# A nanobody against an ADP-ribosylation factor from Euplotes crassus

Let us begin with the surface the nanobody covers. On this target, an ADP-ribosylation factor from Euplotes crassus, it consists of an exposed loop and a neighbouring helical stretch, with hydrophobic side chains set among polar ones.

The target sequence: MGVFVSIWDKLFGEEDKNFKILILGLDQAGKTTILEKIQGKMDGEPVPTIGYNHQKVRMRNVSLDAWDLSGQERMRKIWKHYFVDTGGIIFVIDCTDFDRIEIAKDELNYLLAEPELMNIPILILANKQDIPEAMGVSQLRKNLGVVEEEHKRRIKIQESSAIQDEGLDAGFEWLVKILTNEEDDE

The starting nanobody: QVQLQESGGGLVQAGGSLRLSCAASGRISDKWAFGWFRQAPGKEREFVAAIFLEFDFTNYADSVKGRFTISRDNAKNTVYLQMNSLKPEDTAVYYCAAENLPGGRNGEIYWGQGTQVTVSS

Here is the predicted structure of the unmutated complex.
Amino acid sequence: MGVFVSIWDKLFGEEDKNFKILILGLDQAGKTTILEKIQGKMDGEPVPTIGYNHQKVRMRNVSLDAWDLSGQERMRKIWKHYFVDTGGIIFVIDCTDFDRIEIAKDELNYLLAEPELMNIPILILANKQDIPEAMGVSQLRKNLGVVEEEHKRRIKIQESSAIQDEGLDAGFEWLVKILTNEEDDE
Amino acid sequence: QVQLQESGGGLVQAGGSLRLSCAASGRISDKWAFGWFRQAPGKEREFVAAIFLEFDFTNYADSVKGRFTISRDNAKNTVYLQMNSLKPEDTAVYYCAAENLPGGRNGEIYWGQGTQVTVSS
Repeated sequence: MGVFVSIWDKLFGEEDKNFKILILGLDQAGKTTILEKIQGKMDGEPVPTIGYNHQKVRMRNVSLDAWDLSGQERMRKIWKHYFVDTGGIIFVIDCTDFDRIEIAKDELNYLLAEPELMNIPILILANKQDIPEAMGVSQLRKNLGVVEEEHKRRIKIQESSAIQDEGLDAGFEWLVKILTNEEDDE
Repeated sequence: QVQLQESGGGLVQAGGSLRLSCAASGRISDKWAFGWFRQAPGKEREFVAAIFLEFDFTNYADSVKGRFTISRDNAKNTVYLQMNSLKPEDTAVYYCAAENLPGGRNGEIYWGQGTQVTVSS
């Protein structure tokens, strides 16, 4: 809890910058739970948006925009407007949803193919690990086929349970360190 | 700055139709989205319909699908809500809203003043 707050507080210290983070994934992957947890812990304000499958929270200089991905080409055109000024992506996967893992893979590959996102860190949350049948990270990595992209880009796959507040700190810490440029050589 | 003005509200019998208009002043591009929301007495404001101008992509609340149609007139900077097969539960103040690059900077949703729609049985 104190660690969670201290992670996000690092972004607030960068007063000259605005950070936009997209939270993406299929419906019911856990995006709303994650967003509400961040909102509650950081005293964030919900921001009205036009559209039924879009949530936004603002916390000082940080904007968190959550979208349900559907695999529909027309919807991809709409949400790609959010690539502008995006600093990071949190991609949430329901690791118990075996029937739709291929759809999640397709949406992730679309993001990876977008030139505007080439240098944007992507945190993949392998979510719902509180459920024993959930696909673990090793199997998820294989199914997503992202091993080659992990060598080229800043991608992290983090086990999580949003409901049980597990794994989120480690994932967010990785993402925030990149957004605040805590590495010297890049 | 953008200002929004709704018109076309009124009293109508159940089963009837109304067309609401939302005229926008200021700079509007295809990157904008427009929405209609409504608020009945004692209830929270609720989403009705949206149109994303770039592709004329539309979306509707389940309660109005098949009865309401959102559209726009590029030349007049105006968005319409055609309301057919009206029911008493559609009675509300209807608000137009506009957003540049939906999900963009905080505080950039503009609201109209609202127009009353009353559906009598």

Every structure here comes from a model, and every effect on binding is predicted from those structures, not measured. Numbering runs sequentially along each chain, without an antibody scheme. Mutated positions always belong to the binder.

At the outset, the binder's CDR3 lies along the target's loop at P48, T49 and I50, while CDR1 and CDR2 meet the target's helical residues from R74 to H81. Each design is compared with the best so far, which we call the reference.

## 1. Positions 50, 59 and 105

We change A to F at position 50, N to V at 59 and R to D at 105. The old residues graze the target's I50, rest on its Y52 and brush its K56, respectively.

The design underperforms in silico. It cannot be placed reliably on the target, so we cannot tell whether added bulk, a lost amide or reversed charge is responsible.

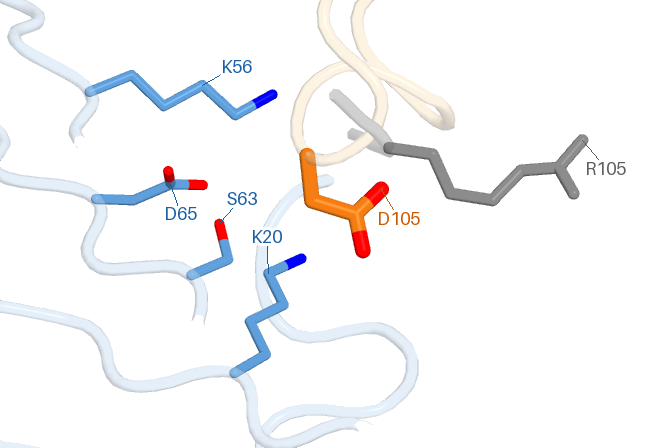
R to D at position 105 near target K20, K56, S63 and D65, with the old side chain gray, the new one orange and target residues blue. Here and below, any dashes link polar atoms that lie close in one sampled model; a bond that most other predictions lack is treated as absent in the text.

## 2. Positions 34 and 59

Next come F to Y at position 34, which skims the target's I50, and N to I at 59, which lies against its Y52.

The predicted effect is neutral, and the reference stays. Both contacts persist, suggesting that the target's tyrosine ring accepts a hydrocarbon neighbour about as well as an amide.

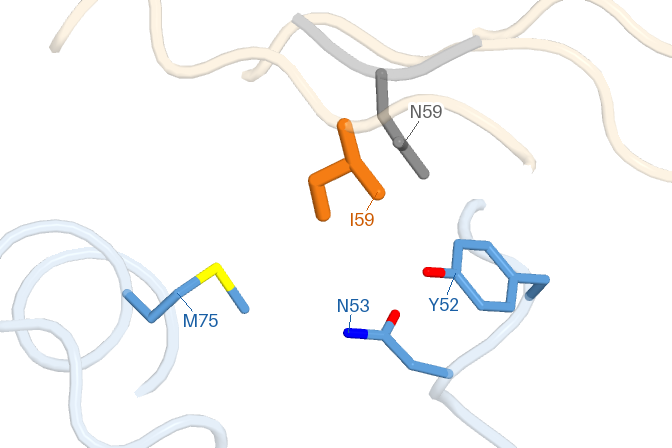
N to I at position 59, with target Y52, N53 and M75.

## 3. Positions 34, 57 and 104

This design has F to L at positions 34 and 57, and G to Q at 104. The ring at 57 nestles against target R74, M75 and I78; 34 and 104 only graze target I50 and K56, respectively.

It is a poorer predicted binder, with an uncertain placement. Leucine may cover the helix less well than a flat ring, though the other mutations could contribute.

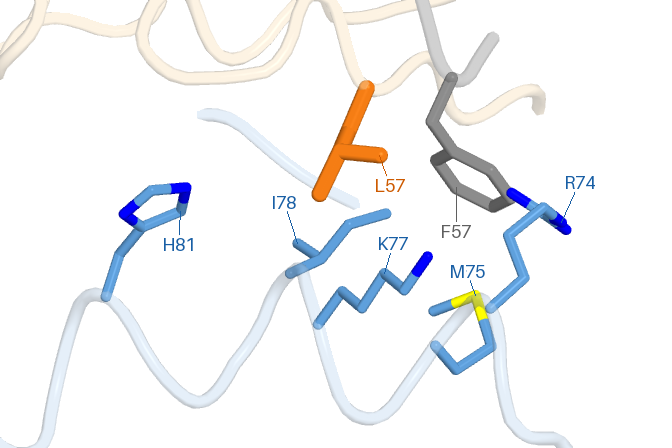
F to L at position 57, with target R74, M75, K77, I78 and H81.

## 4. Positions 31, 35 and 104

Take K to R at position 31, G to L at 35 and G to A at 104. The lysine leans on the target's H81, while the glycines lie at the fringes of its I50 and K56.

The modelled interaction gets much weaker, and no dependable pose emerges. Glycine fits tight spaces and unusual backbone shapes, so replacing it could cost more than its faint contacts suggest.

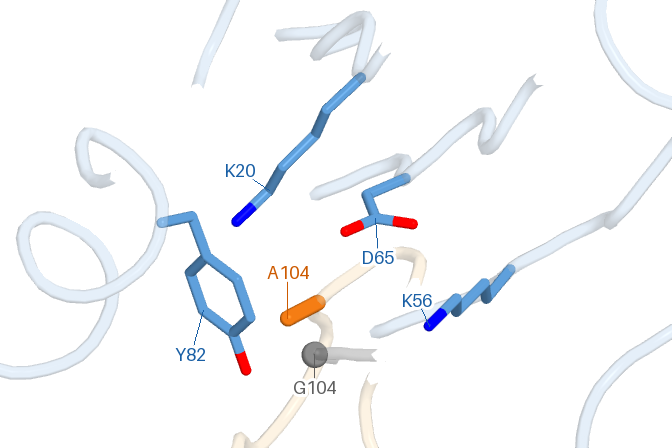
G to A at position 104, laid onto the earlier design's pose, with target K20, K56, D65 and Y82.

## 5. Positions 98 and 104

Within CDR3, we change A to L at position 98 and G to E at 104. These hardly reach the target's I50 and K56, respectively.

We expect a weaker binder. Glutamate might seem suited to a nearby lysine, but with the pose unresolved, nothing supports such a pairing.

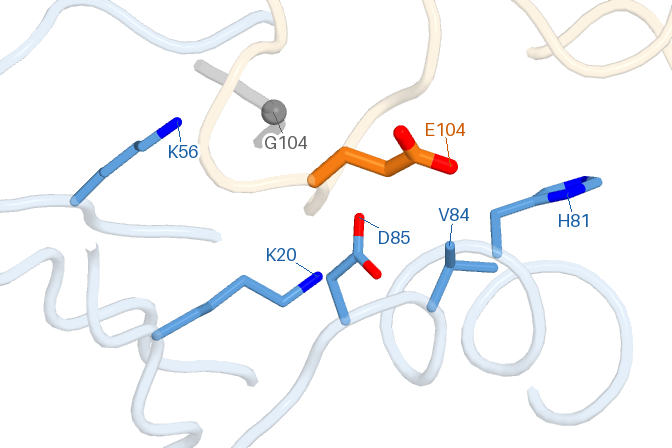
G to E at position 104, with target K20, K56, H81, V84 and D85.

## 6. Positions 35, 55 and 59

Now consider G to D at position 35, F to Y at 55 and N to K at 59. On the target, the glycine grazes I50, the phenylalanine meets K77 and the asparagine meets Y52.

The predicted effect is strongly negative, and the binding geometry is unclear. Burying a charge beside the target's hydrophobic I50 is one possible penalty.

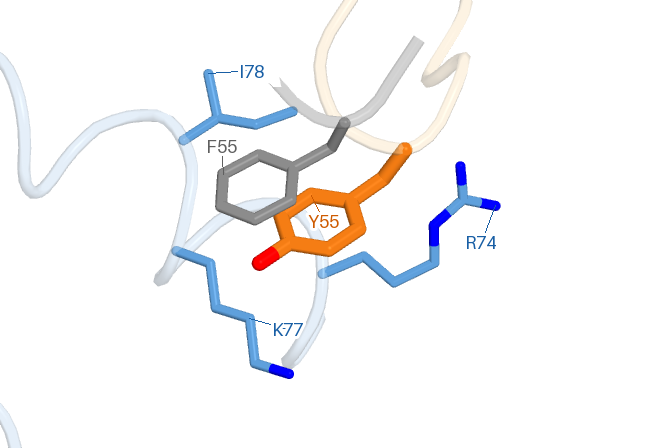
F to Y at position 55, with target R74, K77 and I78.

## 7. Positions 59, 97 and 109

The mutations are N to R at position 59, A to L at 97 and I to Q at 109. Position 59 rests on target Y52, 97 on target I50, and 109 on target P48 and T49.

This combination underperforms in silico, without a trustworthy pose. Leucine may crowd the target's loop, or glutamine may make a poor partner for its proline.

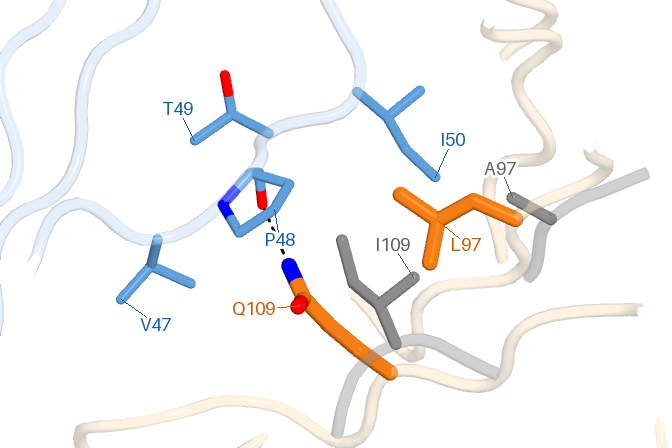
I to Q at position 109 and A to L at 97, with target V47, P48, T49 and I50.

## 8. Positions 35, 55 and 102

Here we have G to N at position 35, F to Y at 55 and P to K at 102. The phenylalanine lies against target K77; the glycine and proline just brush target I50 and Y82, respectively.

The result is a far poorer predicted binder, with no settled placement. Every replacement at 35 so far accompanies a large loss, which casts suspicion on that site without isolating it.

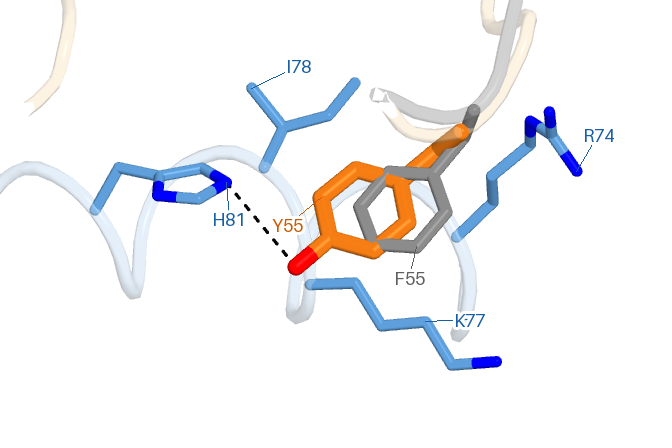
F to Y at position 55, with target R74, K77, I78 and H81.

## 9. Positions 102 and 105

We change P to S at position 102 and R to F at 105. The old side chains make only glancing contact with the target's Y82 and K56, respectively.

The design outperforms the reference by a wide margin in silico and replaces it. The serine hydrogen-bonds to target H81. The phenylalanine settles among target N18, F19, R58, N61, V62 and S63, and its backbone hydrogen-bonds to target D85. Elsewhere, the binder's F52 gains target W67, while its E99 loses its hydrogen bond and packing with target I50.

CDR3 appears to have gained an anchor, since a flat ring can cover nonpolar parts of even polar residues. Still, the mutations arrive together, so neither earns sole credit.

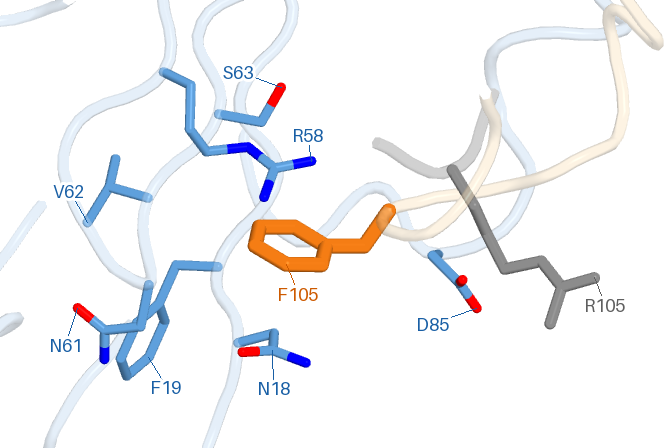
R to F at position 105, with the old binder laid onto the new pose, among target N18, F19, R58, N61, V62, S63 and D85.

## 10. Positions 35 and 102

Next are G to R at position 35, on the margin of target I50, and S to T at 102, which hydrogen-bonds to target H81.

The modelled interaction gets weaker. Arginine lies against target I50 and hydrogen-bonds to target H54, but threonine touches H81 without the hydrogen bond. The binder also loses packing against target P48, G51 and Y52, suggesting that the new contacts come at the expense of the wider fit.

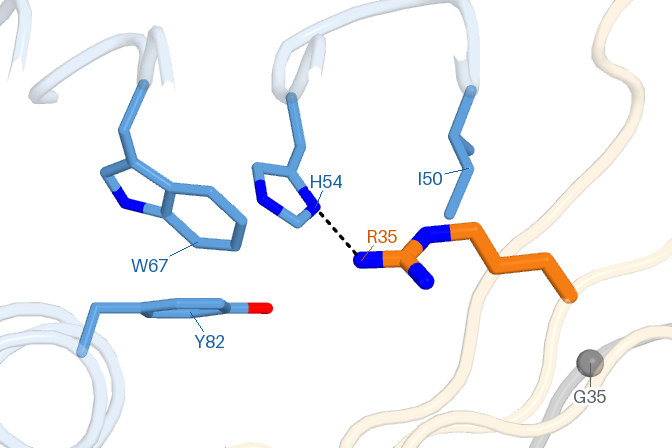
G to R at position 35, with target I50, H54, W67 and Y82.

## 11. Positions 99, 101 and 105

Consider E to Y at position 99, L to V at 101 and F to I at 105. The glutamate skims target I50 and Y82, the leucine sits against target H81 and Y82, and the ring occupies the patch around target F19.

This is expected to be a much weaker binder, and its pose is uncertain. Shrinking the side chains at 101 and 105 may loosen CDR3's hold.

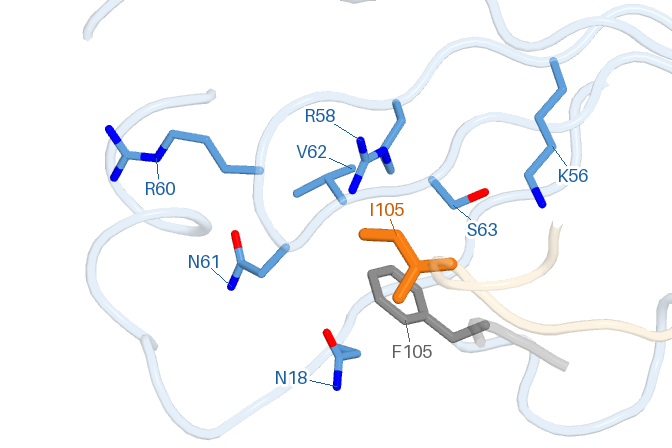
F to I at position 105, with target N18, K56, R58, R60, N61, V62 and S63.

## 12. Positions 30, 57 and 106

We change D to S at position 30, F to Y at 57 and N to D at 106. Position 30 has no consistent partner, 57 rests on target M75 and I78, and 106 grazes target N18.

The predicted effect is positive, and this becomes the reference. Tyrosine keeps the ring's contacts, serine brushes target H81, and aspartate stays marginal. The binder's E54 gains target K77 and I78, its F55 trades target K77 for M75, and its N59 stops packing against target Y52. CDR2 may sit better on the helix, but the contacts single out no mutation.

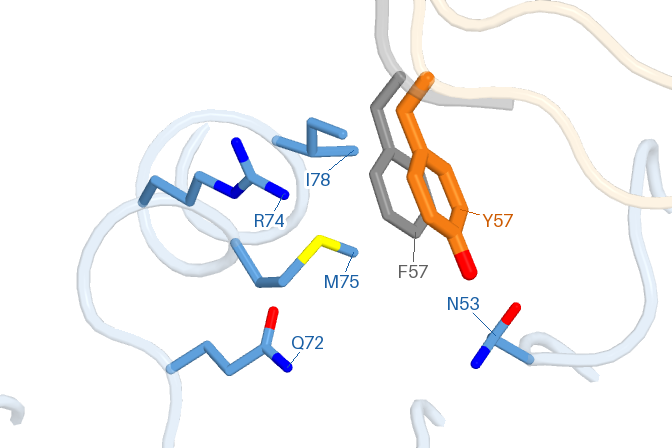
F to Y at position 57, with target N53, Q72, R74, M75 and I78.

## 13. Positions 30 and 105

Now come S to N at position 30, which skims target H81, and F to V at 105, which spans the patch around target F19 with backbone hydrogen bonds to target R58 and D85.

The design is a poorer predicted binder. Asparagine remains peripheral, while valine reaches only target N18 and D85, keeping the backbone bond to the latter. It is probably too small to replace the ring.

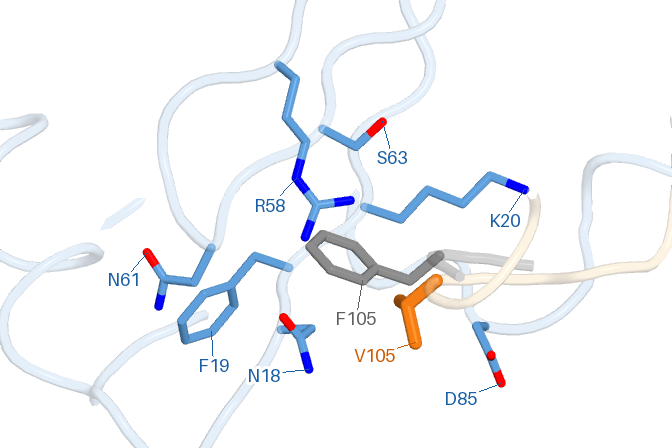
F to V at position 105, with target N18, F19, K20, R58, N61, S63 and D85.

## 14. Positions 57, 97 and 109

Take Y to M at position 57, A to S at 97 and I to T at 109. On the target, tyrosine contacts M75 and I78, alanine grazes I50, and isoleucine lies along P48 and T49.

The modelled interaction gets far weaker. Methionine keeps its partners and adds target R74, and serine still grazes target I50. Threonine exchanges the packing for a hydrogen bond to the backbone of target P48, while the binder's A50 and E54 lose packing too. A hydrogen bond may be poor compensation for hydrophobic cover here.

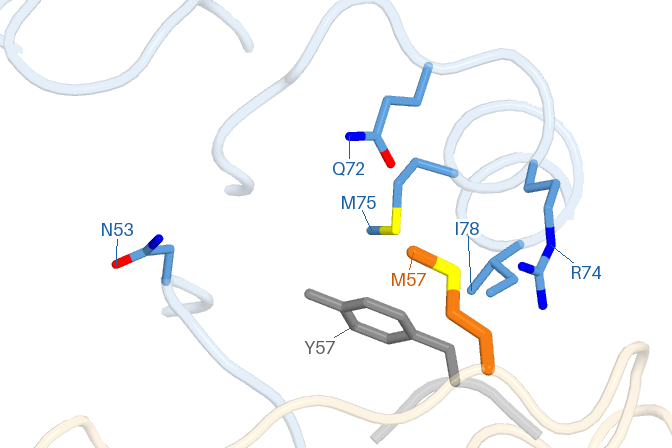
Y to M at position 57, with target N53, Q72, R74, M75 and I78.

## 15. Positions 31 and 52

The mutations are K to S at position 31, which leans on target H81, and F to Y at 52, which sits among target I50, W67 and I78.

Predicted binding is essentially unchanged, so we keep the reference. Serine still meets H81. Tyrosine retains I78 but swaps its other packing for a hydrogen bond to the backbone of target I50. Even with some losses at binder A50 and S102, the exchange seems to balance.

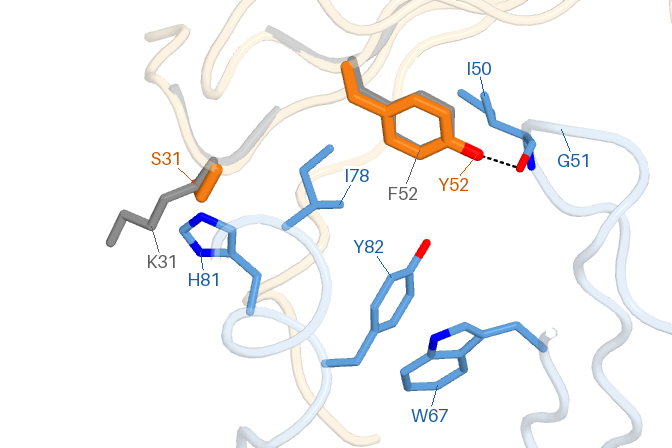
F to Y at position 52 and K to S at 31, with target I50, G51, W67, I78, H81 and Y82.

## 16. Positions 102 and 105

We change S to N at position 102 and F to L at 105. The serine hydrogen-bonds to both backbone and side chain of target H81; the ring fills the patch around target F19.

This design underperforms badly in silico. Asparagine touches H81 without those bonds. Leucine keeps target N18, R58 and S63 but loses F19, N61, V62 and the backbone hydrogen bonds. Similar chemistry, it seems, cannot substitute for shape.

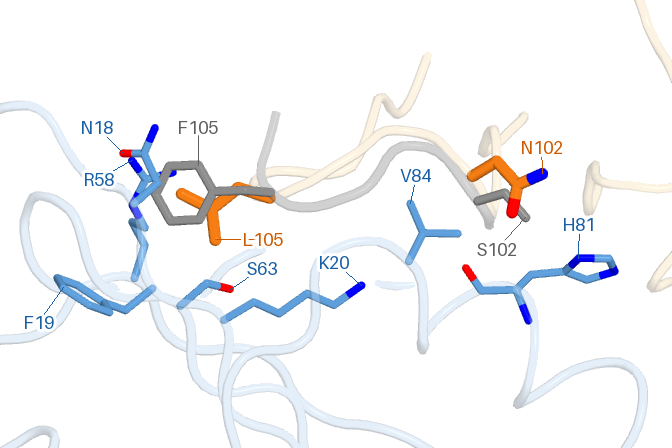
F to L at position 105 and S to N at 102, with target N18, F19, K20, R58, S63, H81 and V84.

## 17. Positions 34, 55 and 108

Here are F to M at position 34, F to G at 55 and E to Q at 108. Position 34 skims target I50, 55 covers target R74, M75 and I78, and 108 has no lasting partner.

The design performs about level in silico, and the reference stands. Glycine merely brushes R74, the other mutations leave contacts unchanged, and the binder's A97 gains packing against target I50. The contacts do not explain why removing a whole ring costs so little.

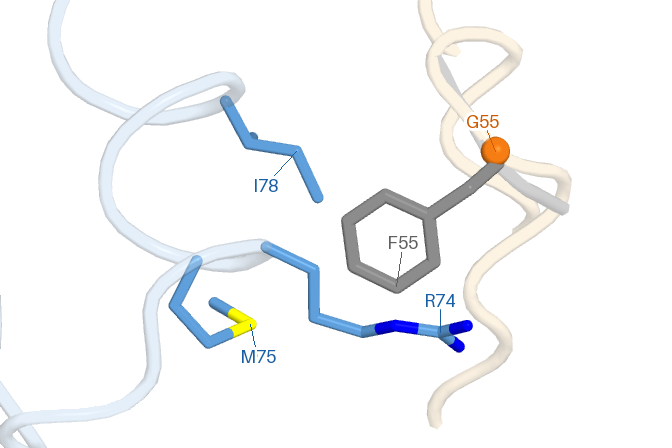
F to G at position 55, with target R74, M75 and I78.

## 18. Positions 50, 57 and 104

Consider A to S at position 50, Y to W at 57 and G to R at 104. On the target, alanine rests against I50, tyrosine against M75 and I78, and glycine grazes K20, V84 and D85.

We expect a far weaker binder, and no reliable pose appears. A hydroxyl beside a hydrophobic side chain, an oversized ring or the lost glycine could each contribute.

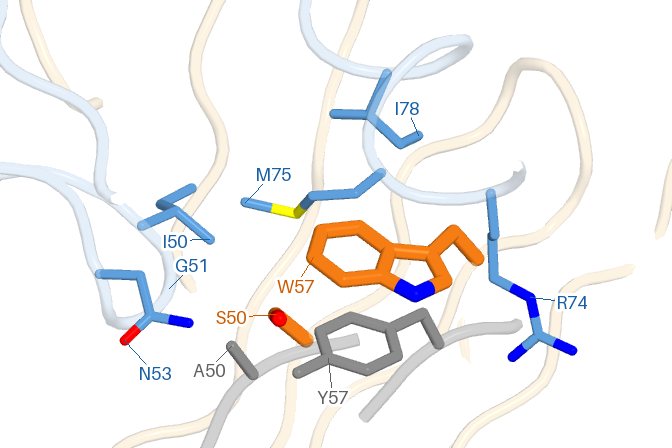
Y to W at position 57 and A to S at 50, with target I50, G51, N53, R74, M75 and I78.

## What the predictions favor

The best overall is design 12, a far better predicted binder than the start, with a confidently modelled interface. It carries D to S at position 30, F to Y at 57, P to S at 102, R to F at 105 and N to D at 106.

Its sequence: QVQLQESGGGLVQAGGSLRLSCAASGRISSKWAFGWFRQAPGKEREFVAAIFLEFDYTNYADSVKGRFTISRDNAKNTVYLQMNSLKPEDTAVYYCAAENLSGGFDGEIYWGQGTQVTVSS

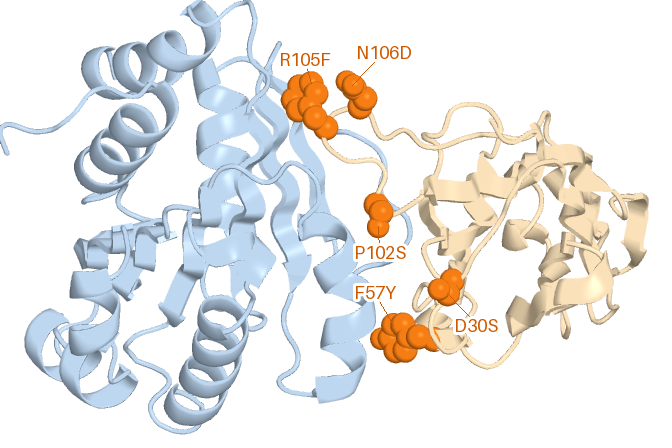
The final complex, with the target pale blue, the binder pale orange and side chains that differ from the start as orange spheres.

Because mutations always come in groups, preferences at single positions remain inferences. In CDR3, the predictions favor phenylalanine at 105 for the patch around target F19, R58 and V62, serine at 102 to hydrogen-bond with target H81, and leucine at 101 against target H81 and Y82.

Along the target's helix, they favor tyrosine or phenylalanine at 57, over M75 and I78, and an aromatic at 52, with the binder's E54 hydrogen-bonding to target H81. The target's loop from P48 to Y52 suits hydrophobic cover from the binder's A50, I109 and framework residues F37, F47 and W111. Positions 31, 34 and 55 accept some substitutions.

The predictions argue against aliphatic replacements at 105, larger side chains at 102, polar ones at 109, and replacing the glycines at 35 and 104.